The target is a Clostridia protein of the AbiEii/AbiGii toxin family of nucleotidyl transferases. Its binding site is mostly helical, with a leucine-rich patch alongside both acidic and basic side chains. The binder is an antibody Fv. All structures and binding effects described here are predicted by computation rather than measured in a laboratory.

Target sequence: MLDNLFRRAFRIIDASGIPEDEWAFGGGTVVALRFRHRESVDVDVFLSDAQLLTLLSPRLNEEAAAMTGDYVEMPHFVKLRFPEGEIDFIIAPCLTEICRERGTFVNREAWVETPEEIVIKK

Starting binder: VH: EVQLVESGGGLVQPGGSLRLSCAASGYTSDEEQLHWVRQAPGKGLEWVARVFLIVGYTSYNQKFKGRFTLSVDNSKNTAYLQMNSLRAEDTAVYYCARPRFDWWGQGTLVTVSS VL: DIQMTQSPSSLSASVGDRVTITCRSSQSDFYDDLYDNLHWYQQKPGKAPKLLIYTADKLQSGVPSRFSGSGSGTDFTLTISSLQPEDFATYFCSQRHRTTYTFGQGTKVEIK

The two are predicted to dock like this:
Amino acid sequence: MLDNLFRRAFRIIDASGIPEDEWAFGGGTVVALRFRHRESVDVDVFLSDAQLLTLLSPRLNEEAAAMTGDYVEMPHFVKLRFPEGEIDFIIAPCLTEICRERGTFVNREAWVETPEEIVIKK
Amino acid sequence: EVQLVESGGGLVQPGGSLRLSCAASGYTSDEEQLHWVRQAPGKGLEWVARVFLIVGYTSYNQKFKGRFTLSVDNSKNTAYLQMNSLRAEDTAVYYCARPRFDWWGQGTLVTVSS
Amino acid sequence: DIQMTQSPSSLSASVGDRVTITCRSSQSDFYDDLYDNLHWYQQKPGKAPKLLIYTADKLQSGVPSRFSGSGSGTDFTLTISSLQPEDFATYFCSQRHRTTYTFGQGTKVEIK
Repeated sequence: MLDNLFRRAFRIIDASGIPEDEWAFGGGTVVALRFRHRESVDVDVFLSDAQLLTLLSPRLNEEAAAMTGDYVEMPHFVKLRFPEGEIDFIIAPCLTEICRERGTFVNREAWVETPEEIVIKK
Repeated sequence: EVQLVESGGGLVQPGGSLRLSCAASGYTSDEEQLHWVRQAPGKGLEWVARVFLIVGYTSYNQKFKGRFTLSVDNSKNTAYLQMNSLRAEDTAVYYCARPRFDWWGQGTLVTVSS
Repeated sequence: DIQMTQSPSSLSASVGDRVTITCRSSQSDFYDDLYDNLHWYQQKPGKAPKLLIYTADKLQSGVPSRFSGSGSGTDFTLTISSLQPEDFATYFCSQRHRTTYTFGQGTKVEIK
């Protein structure tokens, strides 16, 4: 369940061409990793640039369009709905001094928000 | 009824430059990408670059980064591929295509020769 | 460095034959249960490629039903169930790996 949401997120982000340093997993994603067996869990992806957010919408992103027609697009987030859960692309700045660390998701490395950053934002 | 028409191909000497154009019609530029794909004579297909039309965001095959530049003119619904420092190996038919490559232009030939 | 390898590189067949072309990716895309981003194209001399099959097994509108696609992961197959004279062409597969789009080297089909 959760592994497929990560695979979807990677495919969608890769299709956009957004550089690795412009986004990170966070929020519900970090909680899901720690408990790993949750069935219906959101994957959160944070970006710093609102213009990059539009590249992840099914309107422009070929992989997102192929995967779902069930989505919400607003100026500060794009939410994609799938049978196994949701992927939320969200504009969120760093609030702590060191806000990201490397993590491994379905055998692929990506940035993830540190636990400190997650607590501060929530 | 998407239509893609390439132009700007021709003969150029090594080290020279050319600008290719892809004029698009039949879809809104704020919803689509344009890709450039090339094919050397008797060879396979090679992806060159892509642009999201209205946003102007570009991605390149690393092989061409620095030599080729993609840009758009949304008032003309046209994407441009600026090719610099051309080499004989850049000789190919250059196609523009939309995402998932379900629709292609007819191509424009670039020949790089002394 | 991702490679798409087609087999065979060329073949000759008679009208009515069943033709099978394979495409193998040197690296799998990430697994999911929905689809593979593998596509098949036909190209006739002097013409632009034409999409035949998208997402591994879906037939493009207007393409004859004698064309079909199958496979998953790293191994994919294009099948022409009964070869017709107009099927003389070169066939390509394509896939996106991460941010890069890659094409197979092509398979030339000649009618005997």

Binder residues are marked HC (heavy chain) or LC (light chain) and numbered sequentially along each chain; unmarked residues belong to the target. At the start, CDR-H2 covers Leu52, Leu55 and Leu60, while CDR-L1 and CDR-L3 meet the charged surface around Arg11, Asp14 and Glu63.

## Design 1: HC E32Q/Y57F

The binder bearing HC E32Q/Y57F is predicted to underperform the starting design. In CDR-H2, HC Tyr57 hydrogen bonds to the Gly17 backbone and rests against Leu52 and Leu55. Phenylalanine keeps the packing and extends it to Ile18 and Pro19, but has no hydroxyl for the bond. HC residue 32, in CDR-H1, only grazes Leu60 in either form, yet neighboring HC Gln33 loses its hydrogen bonds to the Leu60 backbone and Glu62. The lost bonds may outweigh the added packing, although this design cannot separate the substitutions.

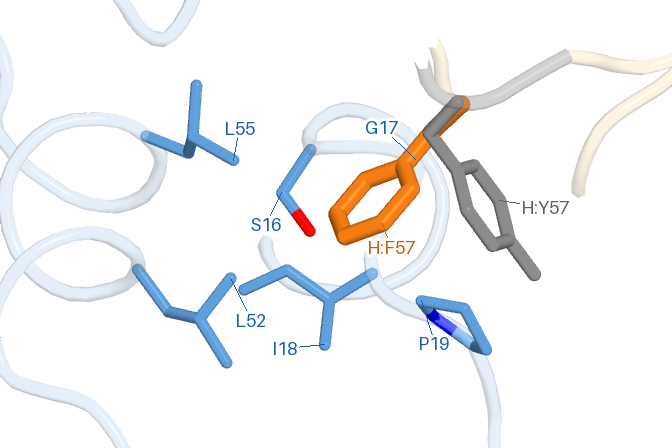
HC Y57F is shown near Gly17, Leu52 and Leu55, with the old side chain overlaid in gray, the new one in orange and target residues in blue. Only one of the repeated predictions is pictured each time, with dashes for its possible hydrogen bonds; the discussion ignores those that don't recur across predictions.

## Design 2: HC E31K/Y57R

If HC E31K/Y57R is introduced into the starting binder, binding is expected to weaken. HC Arg57 forms a salt bridge with Glu22 and still touches Leu52, but gives up Gly17 and Leu55. In CDR-H1, HC Lys31 loses the glutamate's faint contact with Arg59 and Leu60. A salt bridge may be poor compensation for an aromatic ring on a hydrophobic patch, though the charge reversal could also contribute.

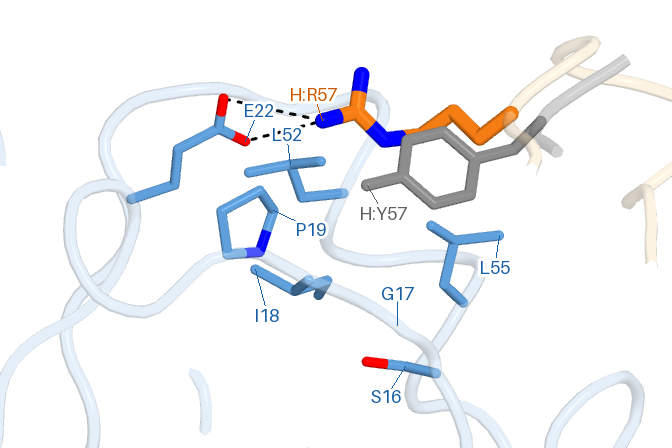
HC Y57R is shown with Gly17, Glu22, Leu52 and Leu55.

## Design 3: LC D32E

With LC D32E, the binder is predicted to engage the target much as before. LC Asp32 in CDR-L1 merely brushes Arg7, and the longer glutamate finds no lasting partner. Nearby, LC Tyr31 leaves Arg7 and LC Tyr35 leaves Ala66. Keeping the same charge at a peripheral position plausibly changes little, and the starting binder remains the best design so far.

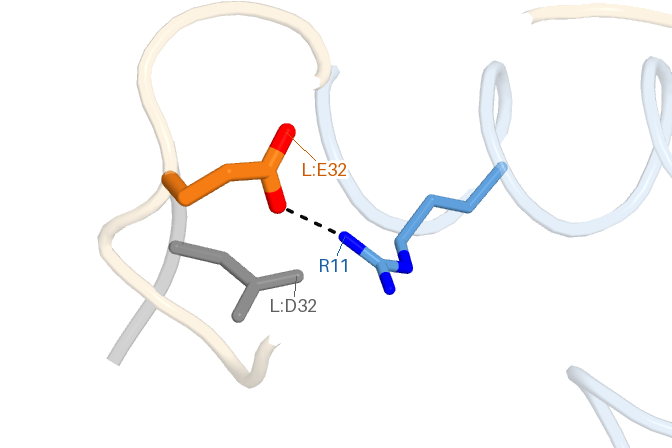
LC D32E is shown near Arg11, with the old binder laid onto the new pose.

## Design 4: HC R50K/LC R98A

HC R50K/LC R98A seems to diminish predicted affinity sharply. In the starting design, HC Arg50 of CDR-H2 hydrogen bonds to the Ala15 backbone, and LC Arg98 of CDR-L3 lies against Asp14 and, despite their like charges, Arg108. Lysine offers less reach and fewer hydrogen-bond donors, while alanine removes most of a side chain. The variant cannot be placed reliably on the target, so no new contacts reveal which change matters.

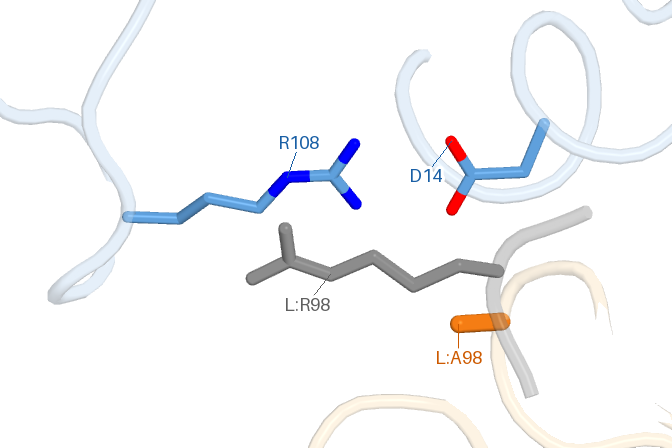
LC R98A is shown with Asp14 and Arg108.

## Design 5: HC F52L/LC Y31F

The binder bearing HC F52L/LC Y31F falls short of the starting design in the predictions. HC Phe52 of CDR-H2 sits against Ser16, Leu55 and Leu60, whereas leucine reaches only Gly17. In CDR-L1, LC Phe31 loses the tyrosine's contact with Arg7. The binder shifts, HC Gln33 trades Leu60 and Glu62 for the Ala15 backbone, and HC Tyr57 loses its hydrogen bond. The ring of HC Phe52 may help seat the heavy chain, but either substitution could be responsible.

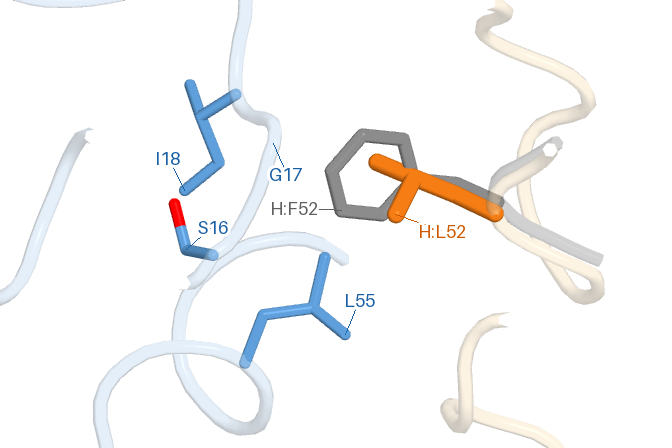
HC F52L is shown with Ser16, Gly17 and Leu55, with the old binder laid onto the new pose.

## Design 6: LC R96M

If LC R96M is introduced into the starting binder, predicted binding weakens greatly. LC Arg96 in CDR-L3 forms a salt bridge with Glu63, although it also lies near the positive Arg11. Methionine preserves the packing against Ala15 and Glu63 but cannot pair charges, and HC Tyr57 also loses its bond to Gly17. In this sequence background, the salt bridge appears to be worth more than relief from repulsion.

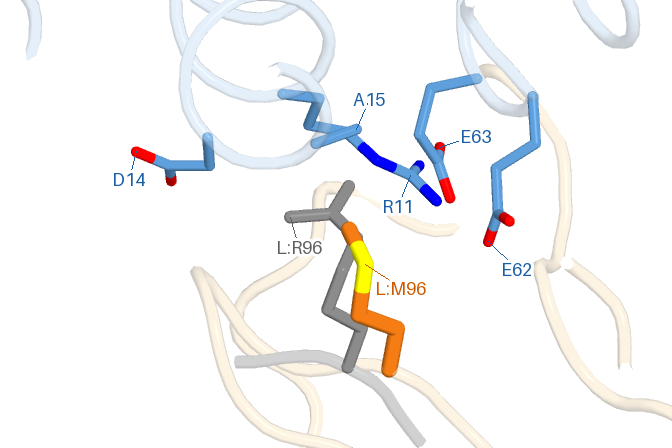
LC R96M is shown with Arg11, Ala15 and Glu63.

## Design 7: LC H97Y/T99S

Given LC H97Y/T99S, the binder is predicted to bind more readily than the starting design. Both positions lie in CDR-L3. LC Thr99 simply rests against Asp14, whereas the smaller serine hydrogen bonds to its backbone. LC residue 97 has no persistent target contact in either form, and LC Asp29 loses its salt bridge with Arg11. The new hydrogen bond is a plausible explanation, but the tyrosine could also act by shaping the loop. Both substitutions are carried forward.

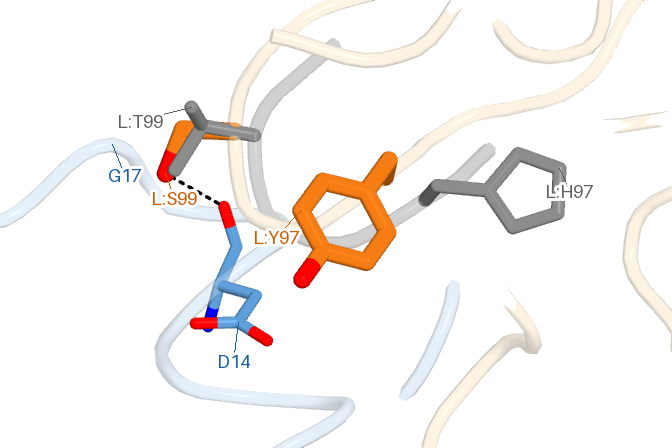
LC H97Y/T99S is shown with Asp14 and Gly17.

## Design 8: HC E32Q

HC E32Q seems to enhance computed affinity over the best design so far, and it is retained. The glutamate only skims Leu60 and the glutamine makes no stable contact, so direct interactions do not explain the gain. Removing a negative charge at the edge of the interface may help. The result also points toward HC Y57F as the liability in Design 1, although the backgrounds differ.

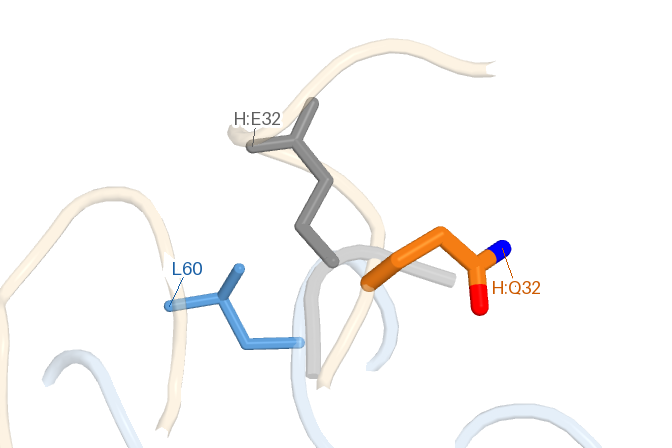
HC E32Q is shown beside Leu60.

## Design 9: LC Y35W

The binder bearing LC Y35W is predicted to underperform the best design so far. LC Tyr35 of CDR-L1 fits among Arg11, Glu63, Ala66 and Met67 and hydrogen bonds to Glu63. Tryptophan keeps the backbone hydrogen bond to Arg11 and the packing against Arg11 and Met67, but loses Glu63 and Ala66. The larger indole apparently cannot reproduce the placement of the tyrosine's ring and hydroxyl.

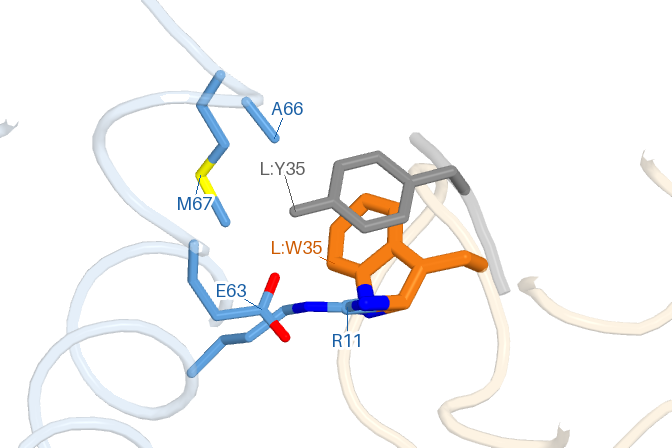
LC Y35W is shown with Arg11, Glu63, Ala66 and Met67.

## Design 10: LC R96M

If LC R96M is introduced into the best design so far, binding is expected to stay about the same. Methionine keeps the arginine's packing against Asp14 and Ala15. It gives up the Glu63 salt bridge and a hydrogen bond to the Arg11 backbone, but also removes a positive charge beside Arg11. LC Tyr35 loses its own backbone bond to Arg11 and its packing against Glu63. The substitution is not retained.

The contrast with Design 6 suggests that LC H97Y/T99S, HC E32Q or their combination makes the arginine dispensable, though the contacts do not show how.

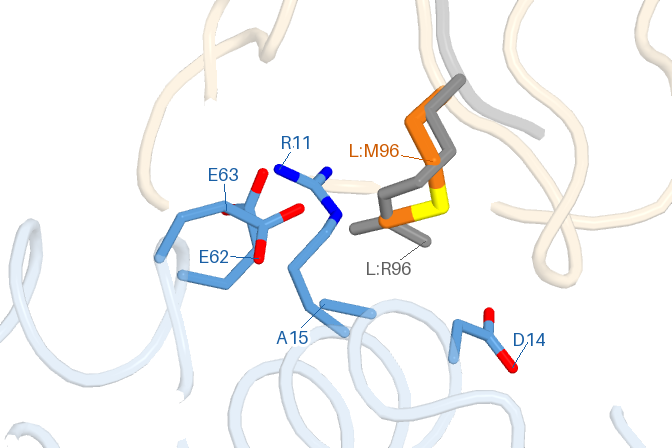
LC R96M is shown with Arg11, Asp14, Ala15 and Glu63.

## Design 11: HC D30N/LC R96M

With HC D30N/LC R96M, the modelled binder engages the target more readily than the best design so far. LC Met96 again lies against Asp14 and Ala15, but now LC Tyr35 keeps its contacts and LC Asn37 comes to rest on Arg11. In CDR-H1, HC Asp30 lightly touches Arg59 and Leu60, while asparagine has no lasting contact.

Only HC D30N distinguishes this design from Design 10, so it accounts for the difference when LC Met96 is present. Its effect is presumably indirect, perhaps through charge or loop conformation. Both substitutions are carried forward.

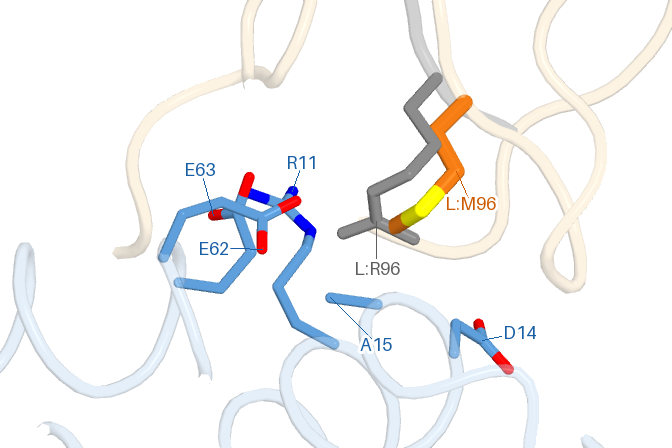
LC R96M is shown among Arg11, Asp14, Ala15, Glu62 and Glu63.

## Design 12: HC S29F

HC S29F seems to diminish predicted affinity relative to the best design so far. Neither side chain at this CDR-H1 position holds a contact with the target. Elsewhere, LC Tyr31 gains a hydrogen bond to Asp14 and LC Leu34 meets Asn4, but HC Arg100 of CDR-H3 loses its salt bridge with Glu63. The bulky ring may disturb neighboring loops, and that bridge may matter more now that LC Arg96 is gone.

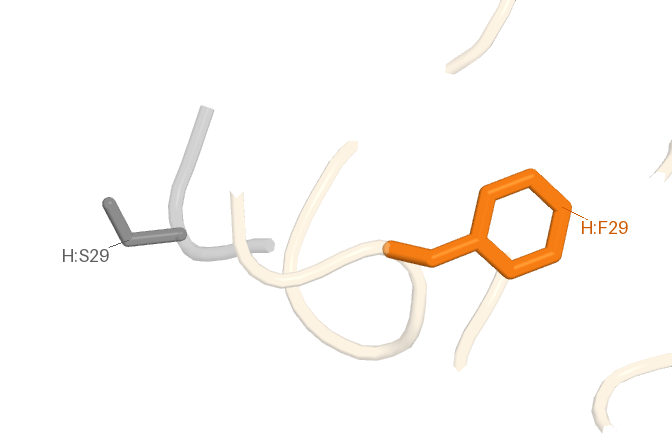
HC S29F is shown with the old binder laid onto the new pose and no target residue close enough to draw.

## Design 13: HC Y57I/LC R98N

The binder bearing HC Y57I/LC R98N is predicted to fall far below the best design so far. Before substitution, HC Tyr57 covers Leu52 and Leu55, by now without its bond to Gly17, and LC Arg98 lies along Arg108. No dependable complex emerges for the variant. Branched isoleucine and short asparagine may fail to cover the same surfaces, but their effects cannot be separated.

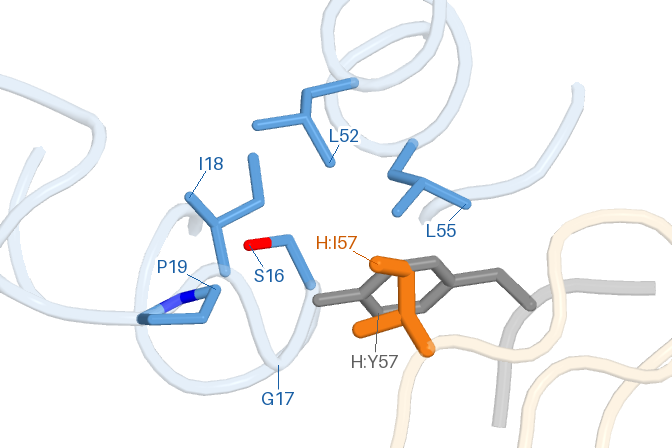
HC Y57I is shown with Gly17, Leu52 and Leu55.

## Design 14: HC F52L/LC D32T

If HC F52L/LC D32T is introduced into the best design so far, binding is expected to weaken greatly. LC residue 32 has no settled target contact before or after. As in Design 5, HC Leu52 touches Gly17 in place of Ser16, Leu55 and Leu60, and HC Gln33 moves from Leu60 and Glu62 to the Ala15 backbone. HC Tyr57 also leaves Leu55. A similar rearrangement with a different partner substitution implicates HC F52L, although it is never tested alone.

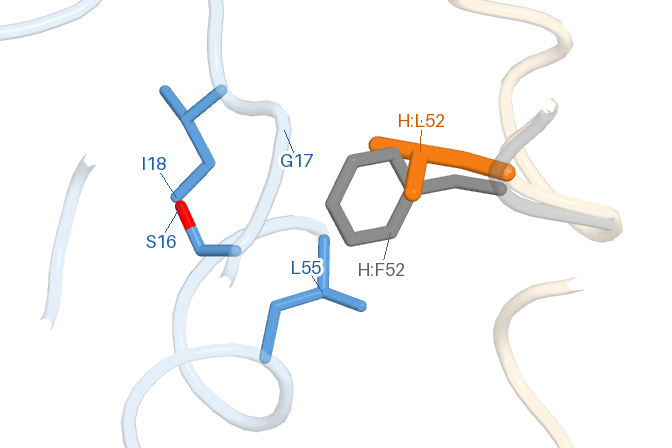
HC F52L is shown near Ser16, Gly17, Ile18 and Leu55, with the old binder laid onto the new pose.

## The resulting binder

Design 11 is the best overall, combining HC D30N/E32Q with LC R96M/H97Y/T99S. It is predicted to bind far better than the starting design, and its interface is modelled with confidence.

Final binder: VH: EVQLVESGGGLVQPGGSLRLSCAASGYTSNEQQLHWVRQAPGKGLEWVARVFLIVGYTSYNQKFKGRFTLSVDNSKNTAYLQMNSLRAEDTAVYYCARPRFDWWGQGTLVTVSS VL: DIQMTQSPSSLSASVGDRVTITCRSSQSDFYDDLYDNLHWYQQKPGKAPKLLIYTADKLQSGVPSRFSGSGSGTDFTLTISSLQPEDFATYFCSQMYRSTYTFGQGTKVEIK

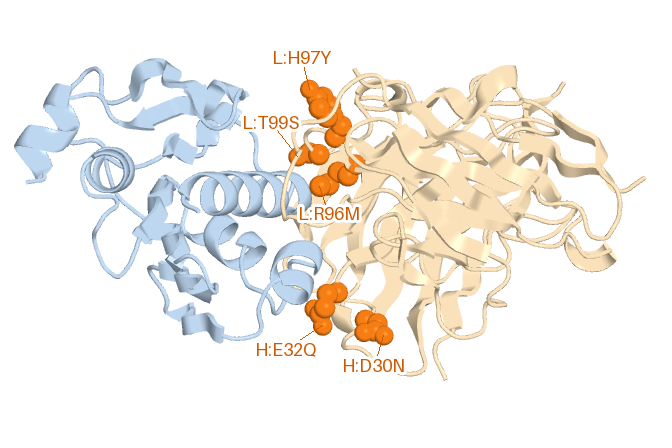
The final complex is shown with the target in pale blue, the binder in pale orange and the side chains that differ from the start as orange spheres.

## What the target wants from a binder

On the leucine patch, the predictions favor aromatic rings at HC Phe52 and HC Tyr57, supported by hydrogen bonds from HC Gln33 to Leu60 and Glu62 and from HC Arg50 to Ala15. On the charged surface, they favor LC Tyr35 spanning Arg11, Glu63 and Met67, and a positive partner for Glu63, finally supplied by HC Arg100. In CDR-L3, the preferred combination includes LC Tyr97, a small hydrogen-bonding LC Ser99 at the Asp14 backbone, and a long LC Arg98 beside Arg108. At the rim, neutral amides at HC positions 30 and 32 fare better than acids in the later backgrounds.

The predictions discourage extra bulk at LC position 35 and HC position 29. Designs that replace HC Arg50, HC Phe52, HC Tyr57 or LC Arg98 also fare worse, though that evidence comes only from paired substitutions. Methionine at LC position 96 is best avoided in the starting sequence and becomes acceptable only alongside the other retained substitutions.